Tuning a nanobody against an SCP2 domain

The target is an SCP2 sterol-binding domain-containing protein from an Actinomycetota bacterium.

Target sequence: MADEVLFGTLDWLDMFVKLYNERPELQEALKDLDAKVGYEFTDRPDLVPKFVHMKEGVAVEHGEFSDPATMDYVIKANYETWKLMTMGELDPMNALMAGKVKVQGNMAALLKHADGFKQTFDVVSAIPTAFD

Starting nanobody, numbered sequentially: QVQLVESGGGLVQAGGSLRLSCAASGFTFDPIILRWYRQAPGKEREWVAAIIPVVDAQYYADSVKGRFTISRDNAKNTVYLQMNSLKPEDTAVYYCNVVAESEDLQLIDYWGQGTQVTVSA

Structure prediction before any mutation:
Amino acid sequence: MADEVLFGTLDWLDMFVKLYNERPELQEALKDLDAKVGYEFTDRPDLVPKFVHMKEGVAVEHGEFSDPATMDYVIKANYETWKLMTMGELDPMNALMAGKVKVQGNMAALLKHADGFKQTFDVVSAIPTAFD
Amino acid sequence: QVQLVESGGGLVQAGGSLRLSCAASGFTFDPIILRWYRQAPGKEREWVAAIIPVVDAQYYADSVKGRFTISRDNAKNTVYLQMNSLKPEDTAVYYCNVVAESEDLQLIDYWGQGTQVTVSA
């Protein structure tokens, strides 16, 4: 039907990073975040954890990781939670507050960037995403 | 040493208002997240509202958004939940929750004993 991209894949992450880096307003919102941020599916071992390395508002590197110690933060949730957030049906901060999302790393430092992460939602919603 | 004491619960008619307070003391580190939860009889405890002090931001469960307001008074180490337009479905024990980091960067949840809110039809 549409040219959809399967959620949780490198192809999806490639598109996210491309679209994010085309948005100067988002780069400004996250300009003070200098970190490797990991994303993990707690119930899908077939989906290898992905990361984005943020520096001065730019996504300068992205890929997969196996050792969480190489990340500054790892954001963890099950597939359904990630799916609902991606579809705009679950607010990511509400999911965090309700305990559906867990963070490994310095939570207080990451939360200073919460508004900037919220704004990246415009990119997430622009990706024609398929789910399995 | 850490103590959370809720107050302000009671019986109120539907459409009415209550203000809950949570007095906090004994913390070594600044709170990261300050939250209200509630638990109705026979149900799981559910999140209601949160405030993140470092960015002064408030978040609400969909069921209470627009009706409840969470706030904080740093001078009194007190968290408030203003509950307006109350419904019988809001009947529950309301719990104050504080999340703070330990020296080991582990998040520790602290809970109060709860205060009963009953909303009559």
């Amino acid at each position: 039907m549409a040219d959809e991209v399967l959620f949780g894949t490198l192809d999806w992450l490639d598109m996210f990073v491309k679209l994010y880096n085309e948005r100067p307003e988002l780069q400004e919102a996250l300009k003070d975040l200098d970190a490797k941020v990991g994303y993990e599916f707690t119930d899908r071992p077939d989906l290898v954890p992905k990361f984005v390395h943020m520096k001065e508002g730019v996504a300068v590197e992205h890929g997969e990781f196996s050792d969480p110690a190489t990340m500054d933060y790892v954001i963890k949730a099950n597939y359904e939670t990630w799916k609902l957030m991606t579809m705009g049906e679950l607010d990511p901060m509400n999911a965090l507050m309700a305990g559906k999302v867990k963070v490994q790393g310095n939570m207080a430092a990451l939360l200073k960037h919460a508004d900037g992460f919220k704004q990246t939602f415009d990119v997430v919603s622009a990706i024609p995403t398929a789910f399995d | 040493q850490v103590q959370l004491v809720e107050s302000g619960g009671g019986l109120v008619q539907a459409g009415g208002s209550l203000r809950l307070s949570c007095a906090a003391s004994g913390f070594t580190f600044d709170p990261i997240i300050l939250r209200w939860y509630r638990q109705a009889p026979g149900k799981e405890r559910e999140w209601v509202a949160a405030i993140i002090p470092v960015v002064d931001a408030q978040y609400y469960a969909d069921s209470v958004k627009g009706r409840f307001t969470i706030s904080r008074d740093n001078a009194k180490n007190t968290v408030y939940l203003q509950m307006n337009s109350l419904k019988p479905e809001d009947t529950a024990v309301y719990y104050c929750n504080v999340v703070a980091e330990s020296e080991d960067l582990q998040l520790i949840d602290y809970w109060g004993q709860g205060t009963q809110v009953t909303v009559s039809a």

Nothing here has been measured: every structure and every effect on binding is a computer prediction.

In the nanobody's CDR2, Ala50 and Ile52 both rest against the target's Met97, and Ile52 also reaches Leu111. How would binding shift with A50I and I52L? It would probably weaken sharply. No reliable complex emerges, perhaps because a larger side chain and a reshaped neighbor crowd Met97. The starting design remains the template, the best so far.

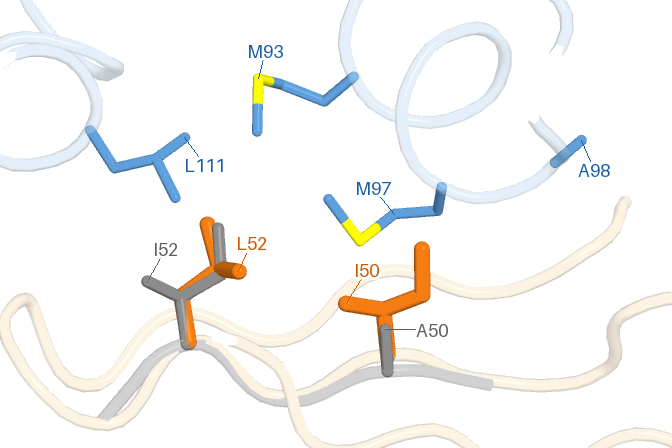
A50I and I52L overlaid on the earlier pose near target Met97 and Leu111, with old side chains gray, new ones orange and target residues blue. Only one of the repeated predictions is pictured each time, with dashes for its possible hydrogen bonds; only those that persist from model to model count as bonds in the text.

The binder's Ile33 sits against target Met97, and its Leu107 against target Met107. If it carried I33Q and L107S, would binding get stronger? No, it is predicted to weaken greatly, with no dependable pose. Both substitutions offer a polar group to a greasy methionine, a plausible cause.

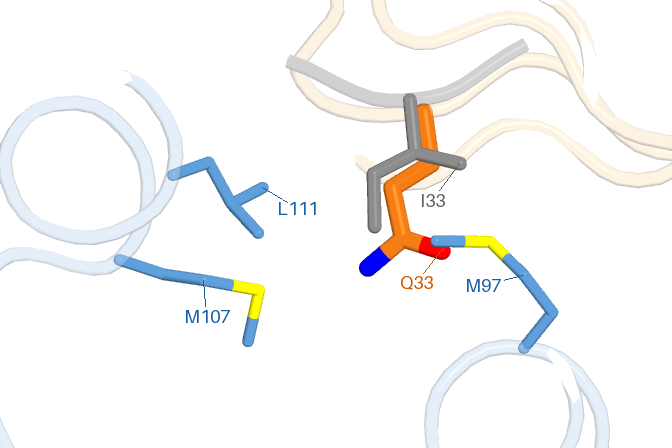
I33Q beside target Met97, Met107 and Leu111.

Binder Arg35 hydrogen-bonds to the backbone of target Met97, while Glu101 in CDR3 grazes the target from Gly105 to Ala108. What is the expected outcome of R35E with E101D? Much poorer binding, and an unresolved placement. Glutamate cannot donate a hydrogen bond as arginine does, which may explain it, although E101D could contribute.

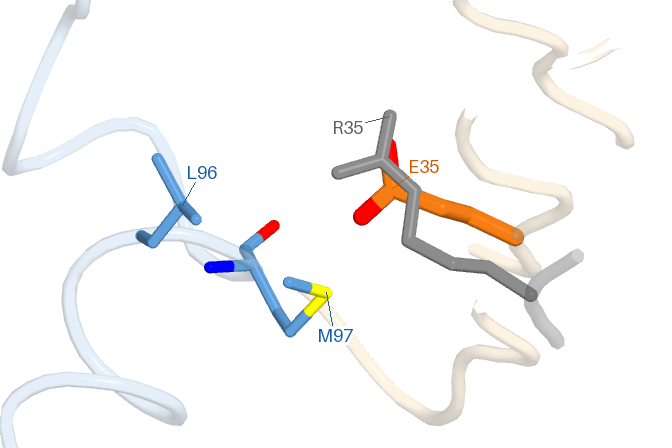
R35E near target Leu96 and Met97.

Binder Ile52 bridges target Met97 and Leu111, and Glu101 makes only glancing contact. Which way does binding move with I52F and E101D? Steeply downward in the prediction, which finds no convincing complex. The ring may be too bulky, but both variants with E101D fare badly, so the cause is ambiguous.

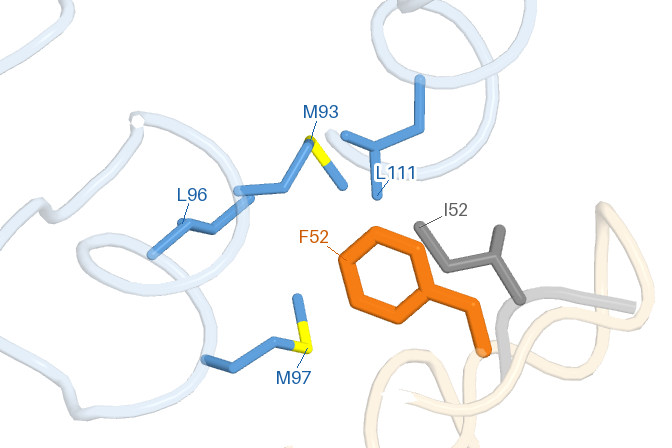
I52F among target Met93, Leu96, Met97 and Leu111.

Ile32 in CDR1 leans on target Met107 and Ala108, and binder Leu107 shares that methionine. Is the I32V, L107Y variant a stronger binder? No, it is predicted to bind about as well. Val32 keeps both contacts, and Tyr107 packs against and hydrogen-bonds to target Asn106 and Met107. The extra bonds bring no evident gain, and the template stays.

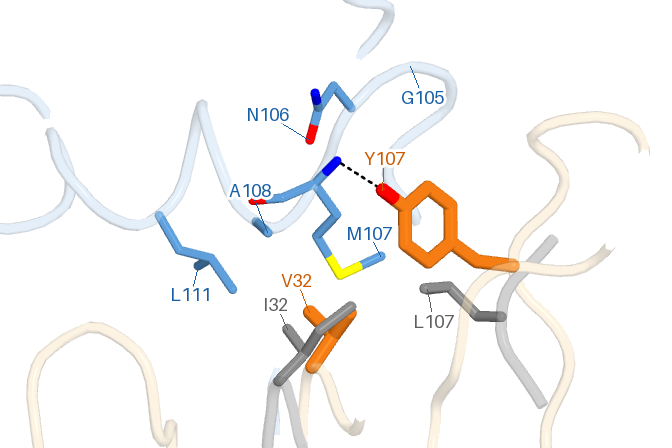
L107Y and I32V near target Asn106, Met107 and Ala108.

Binder Ala50 touches target Met97, and Glu101 skims the stretch around target Asn106. How would binding respond to A50V and E101Y? It would likely fall a long way, and no trustworthy pose is found. Both side chains grow, so crowding at either site is possible.

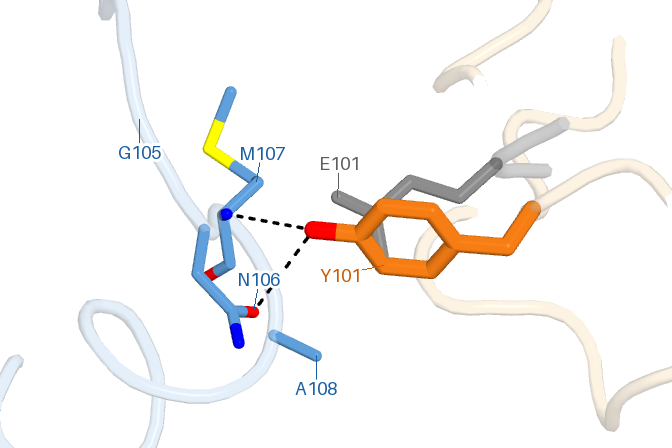
E101Y beside target Gly105 through Ala108.

Binder Ile33 contacts target Met97, Val55 brushes target Leu111 and Lys112, and Glu101 lies at the edge of the interface. Would I33T, V55T and E101L strengthen binding? No, the prediction is far weaker, with the nanobody's position uncertain. A smaller, more polar residue 33 may cover Met97 poorly, though its effect is not isolated.

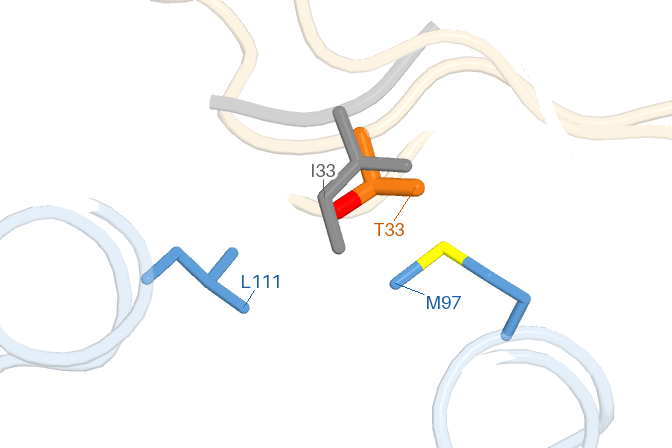
I33T near target Met97 and Leu111.

Binder Val55 and Glu101 only graze the target, near Lys112 and Asn106 respectively. What should we expect from V55T with E101S? Probably improved binding, and this variant becomes the template. Neither new residue makes a lasting contact, though removing a charge beside the interface might help. V55T now looks an unlikely cause of the previous loss.

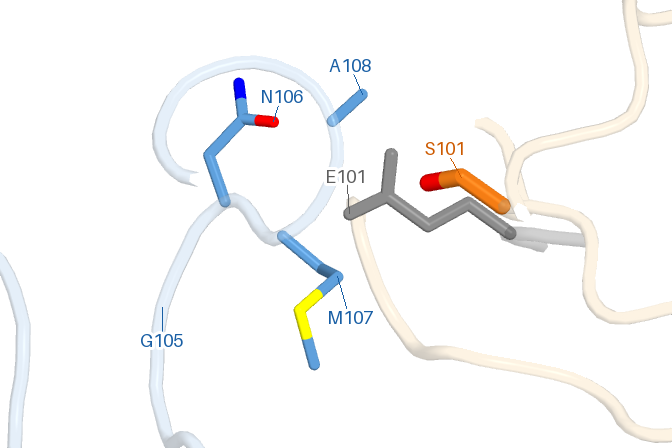
E101S beside target Gly105 through Ala108.

Neither Ala57 nor Gln106 of the binder has a steady partner on the target. In which direction do A57S and Q106E push binding? Neither, according to the prediction. The new side chains also stay clear of the target, which probably explains it, and they are not kept.

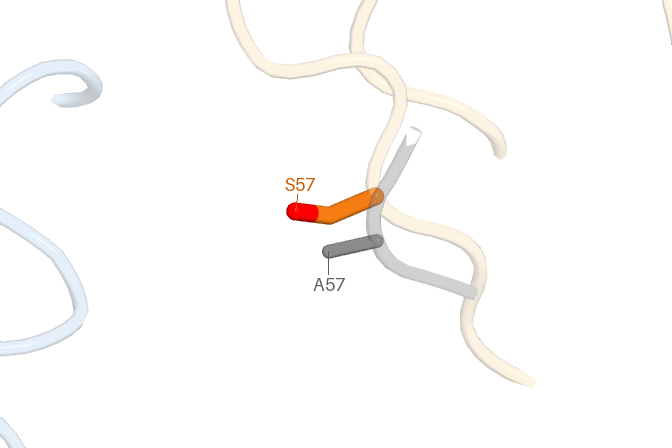
A57S, with no target residue close enough to show.

Binder Tyr59 lies against target Met93 and Met97, and Ala50 also meets Met97. Does the A50V, Y59D variant bind more strongly? No, predicted binding is much weaker, without a credible pose. Aspartate puts a charge where a ring covered two methionines, and valine may again be too large for position 50.

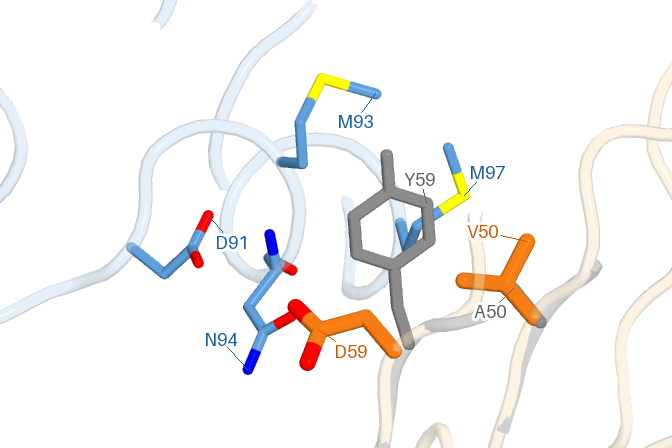
Y59D and A50V overlaid on the earlier pose near target Met93, Asn94 and Met97.

In CDR3, Leu105 touches target Asn106, Gln106 has no stable contact, and Leu107 touches target Met107. How would binding shift with L105N, Q106E and L107Y? It would probably hold level, so the template stands. Asn105 loses its contact, while Tyr107 packs along target Gly105 to Met107 and hydrogen-bonds to their backbone. Loss and gain may cancel.

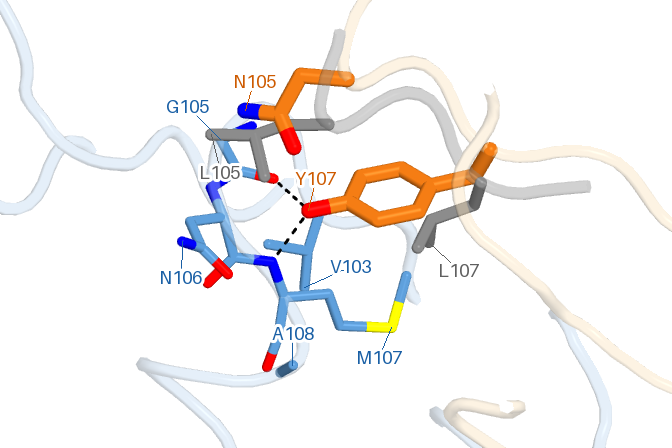
L107Y and L105N near target Gly105, Asn106 and Met107.

The binder's Phe29 has no steady hold on the target, while its Leu105 meets target Asn106. With F29Y and L105Y, would binding get stronger? Yes, it is predicted to, and both are carried forward. Tyr29 stays out of contact, but Tyr105 spreads across target Gly105 and Asn106. A flat ring suits the exposed backbone of a glycine loop, making L105Y the likelier contributor.

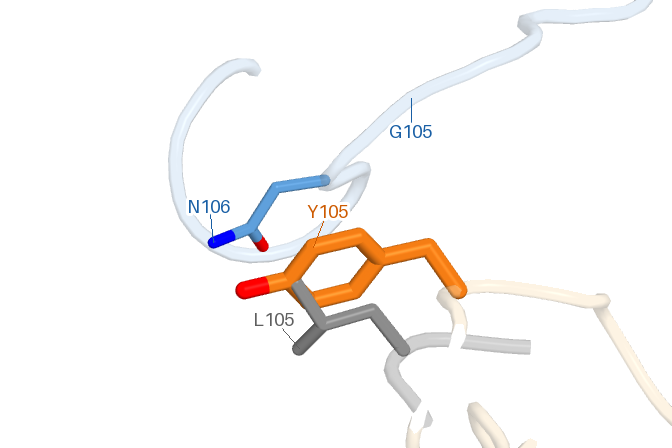
L105Y beside target Gly105 and Asn106.

Binder Ile52 and Tyr59 together cover target Met93, Met97 and Leu111. What is the expected result of I52N and Y59P? Greatly diminished binding, with no well-defined complex. Both give up hydrophobic surface, and proline may also distort the binder's strand.

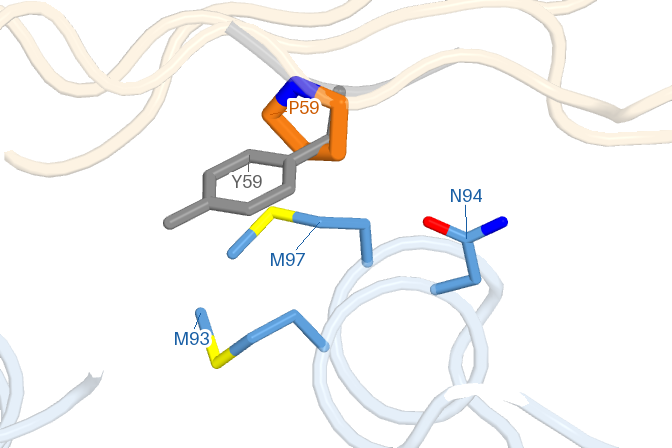
Y59P overlaid on the earlier pose near target Met93, Asn94 and Met97.

Binder Ile32 contacts target Met107 and Ala108, Ile33 contacts Met97 and Leu111, and Tyr105 covers the Gly105 loop. Which way do I32M, I33V and Y105R take binding? Far downward in the prediction, and the pose becomes unreliable. The first two keep their hydrophobic character, so shape may matter, but losing the tyrosine could also be responsible.

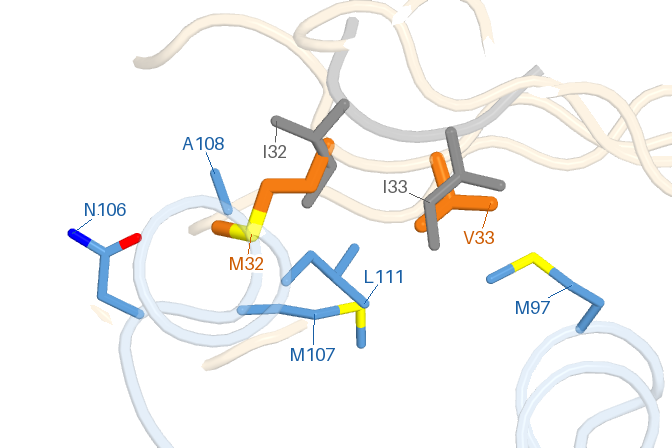
I32M and I33V near target Met97, Met107, Ala108 and Leu111.

Binder Val54 rests on target Lys112, while Asp30 and Ser101 lack steady contacts. Is the D30P, V54E, S101Q variant a stronger binder? Yes, it is predicted to be stronger, and it becomes the template. Pro30 stays away from the target and Glu54 only grazes Lys112. Gln101 packs against target Met107 and hydrogen-bonds to the backbone of Gly105 and Met107. Its long, neutral amide is the most visible explanation, though the other two substitutions may help.

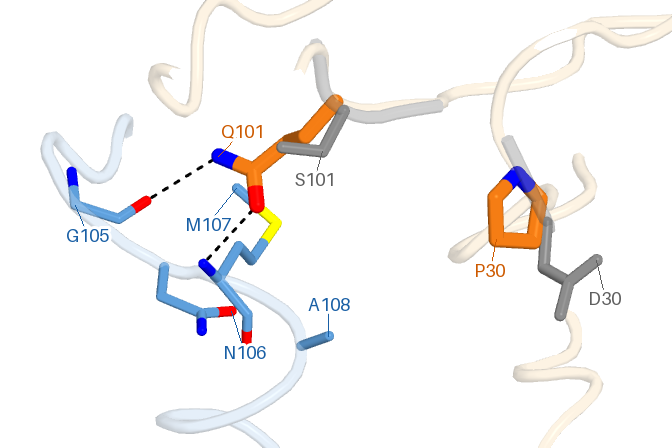
S101Q and D30P, with target Gly105 through Ala108.

Binder Pro53 and Glu103 have no regular contact with the target. How would binding change with P53V and E103D? Probably very little. Neither new residue engages the target, and although binder Leu107 slips off target Met107, that seems to cost little. The template is unchanged.

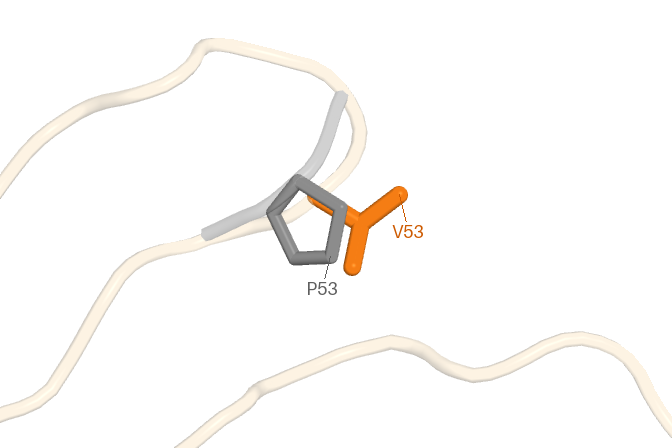
P53V, with no target residue within range.

Binder Arg35 bonds to the backbone of target Met97, and Tyr105 covers target Gly105 and Asn106, hydrogen-bonding to the latter. Would R35Q and Y105L make binding stronger? No, it is predicted to weaken. Gln35 hardly reaches Met97, and Leu105 touches only Asn106. Binder Ile52 loses Met97, and Gln101 loses its Gly105 bond and Met107 packing. New binder contacts form (Tyr37 to the Met97 backbone, Glu54 to Lys112, Gln101 to Asn106) but apparently do not compensate.

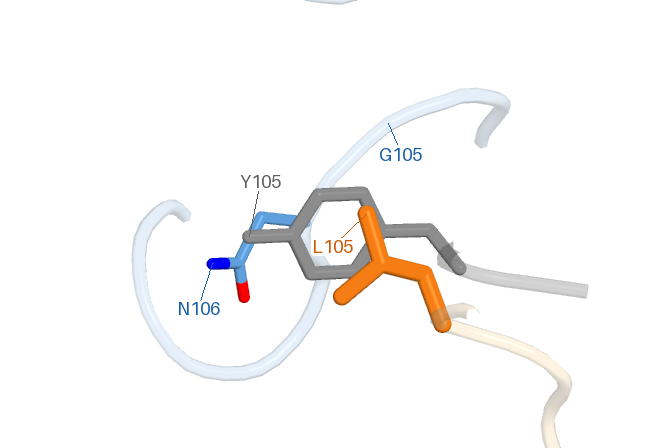
Y105L beside target Gly105 and Asn106.

Binder Ala50 meets target Met97, Tyr59 spans Met93 and Met97, and Leu107 meets target Met107. What outcome is expected from A50R, Y59W and L107Q? Much weaker binding, with the nanobody in a shifted position. Arg50 and Trp59 both touch Met97, but Gln107 only skims the target. Despite a few new contacts, binder Trp47 loses Asn94 and Met97, and Ile33 loses Leu111. Added bulk around Met97 may be displacing the binder.

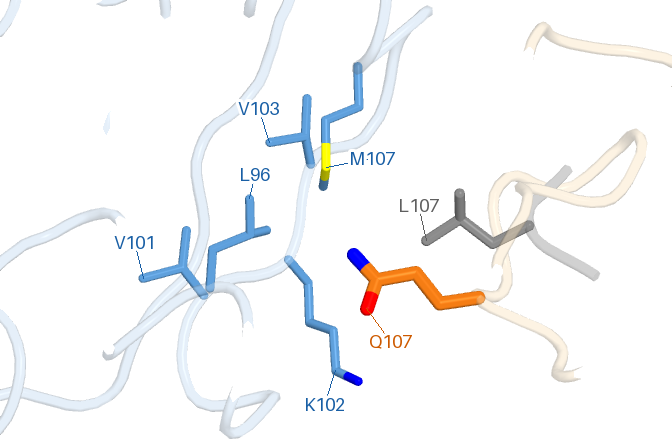
L107Q near target Leu96, Val101, Lys102, Val103 and Met107.

The best design carries F29Y, D30P, V54E, V55T, E101Q and L105Y. It is predicted to bind far better than the start, through a confidently modelled interface.

Its sequence: QVQLVESGGGLVQAGGSLRLSCAASGFTYPPIILRWYRQAPGKEREWVAAIIPETDAQYYADSVKGRFTISRDNAKNTVYLQMNSLKPEDTAVYYCNVVAQSEDYQLIDYWGQGTQVTVSA

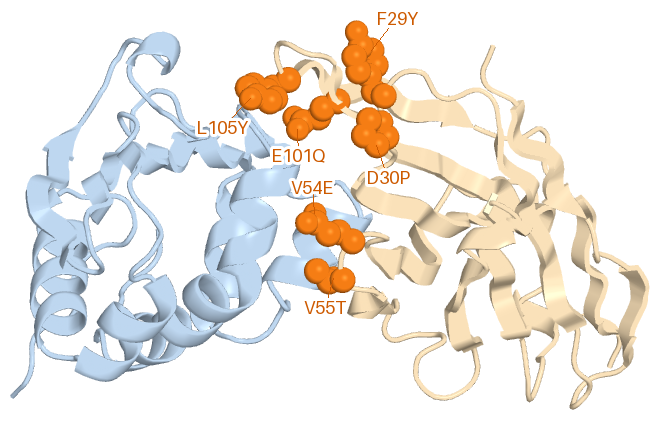
The final complex, with the target pale blue, the binder pale orange and side chains that differ from the start as orange spheres.

The predictions favor a close hydrophobic fit around the target's helical Met97: isoleucines at binder positions 33 and 52, a small alanine at 50, and the rings of Trp47 and Tyr59. Binder Arg35 adds a hydrogen bond to the Met97 backbone, and the backbone of Tyr60 adds one to target Asn94. At the target's Gly105 to Met107 stretch, they favor neutral side chains that both pack and hydrogen-bond, namely Gln101 and Tyr105. Target Met107 accepts isoleucine or valine at binder position 32, and leucine or tyrosine at 107.

What to avoid, on this evidence, is enlarging position 50, reshaping or adding polarity at 33, 52 or 59, and removing Arg35. Every variant that does so is predicted to bind worse, although each also carries other substitutions, so no single position's role is proven.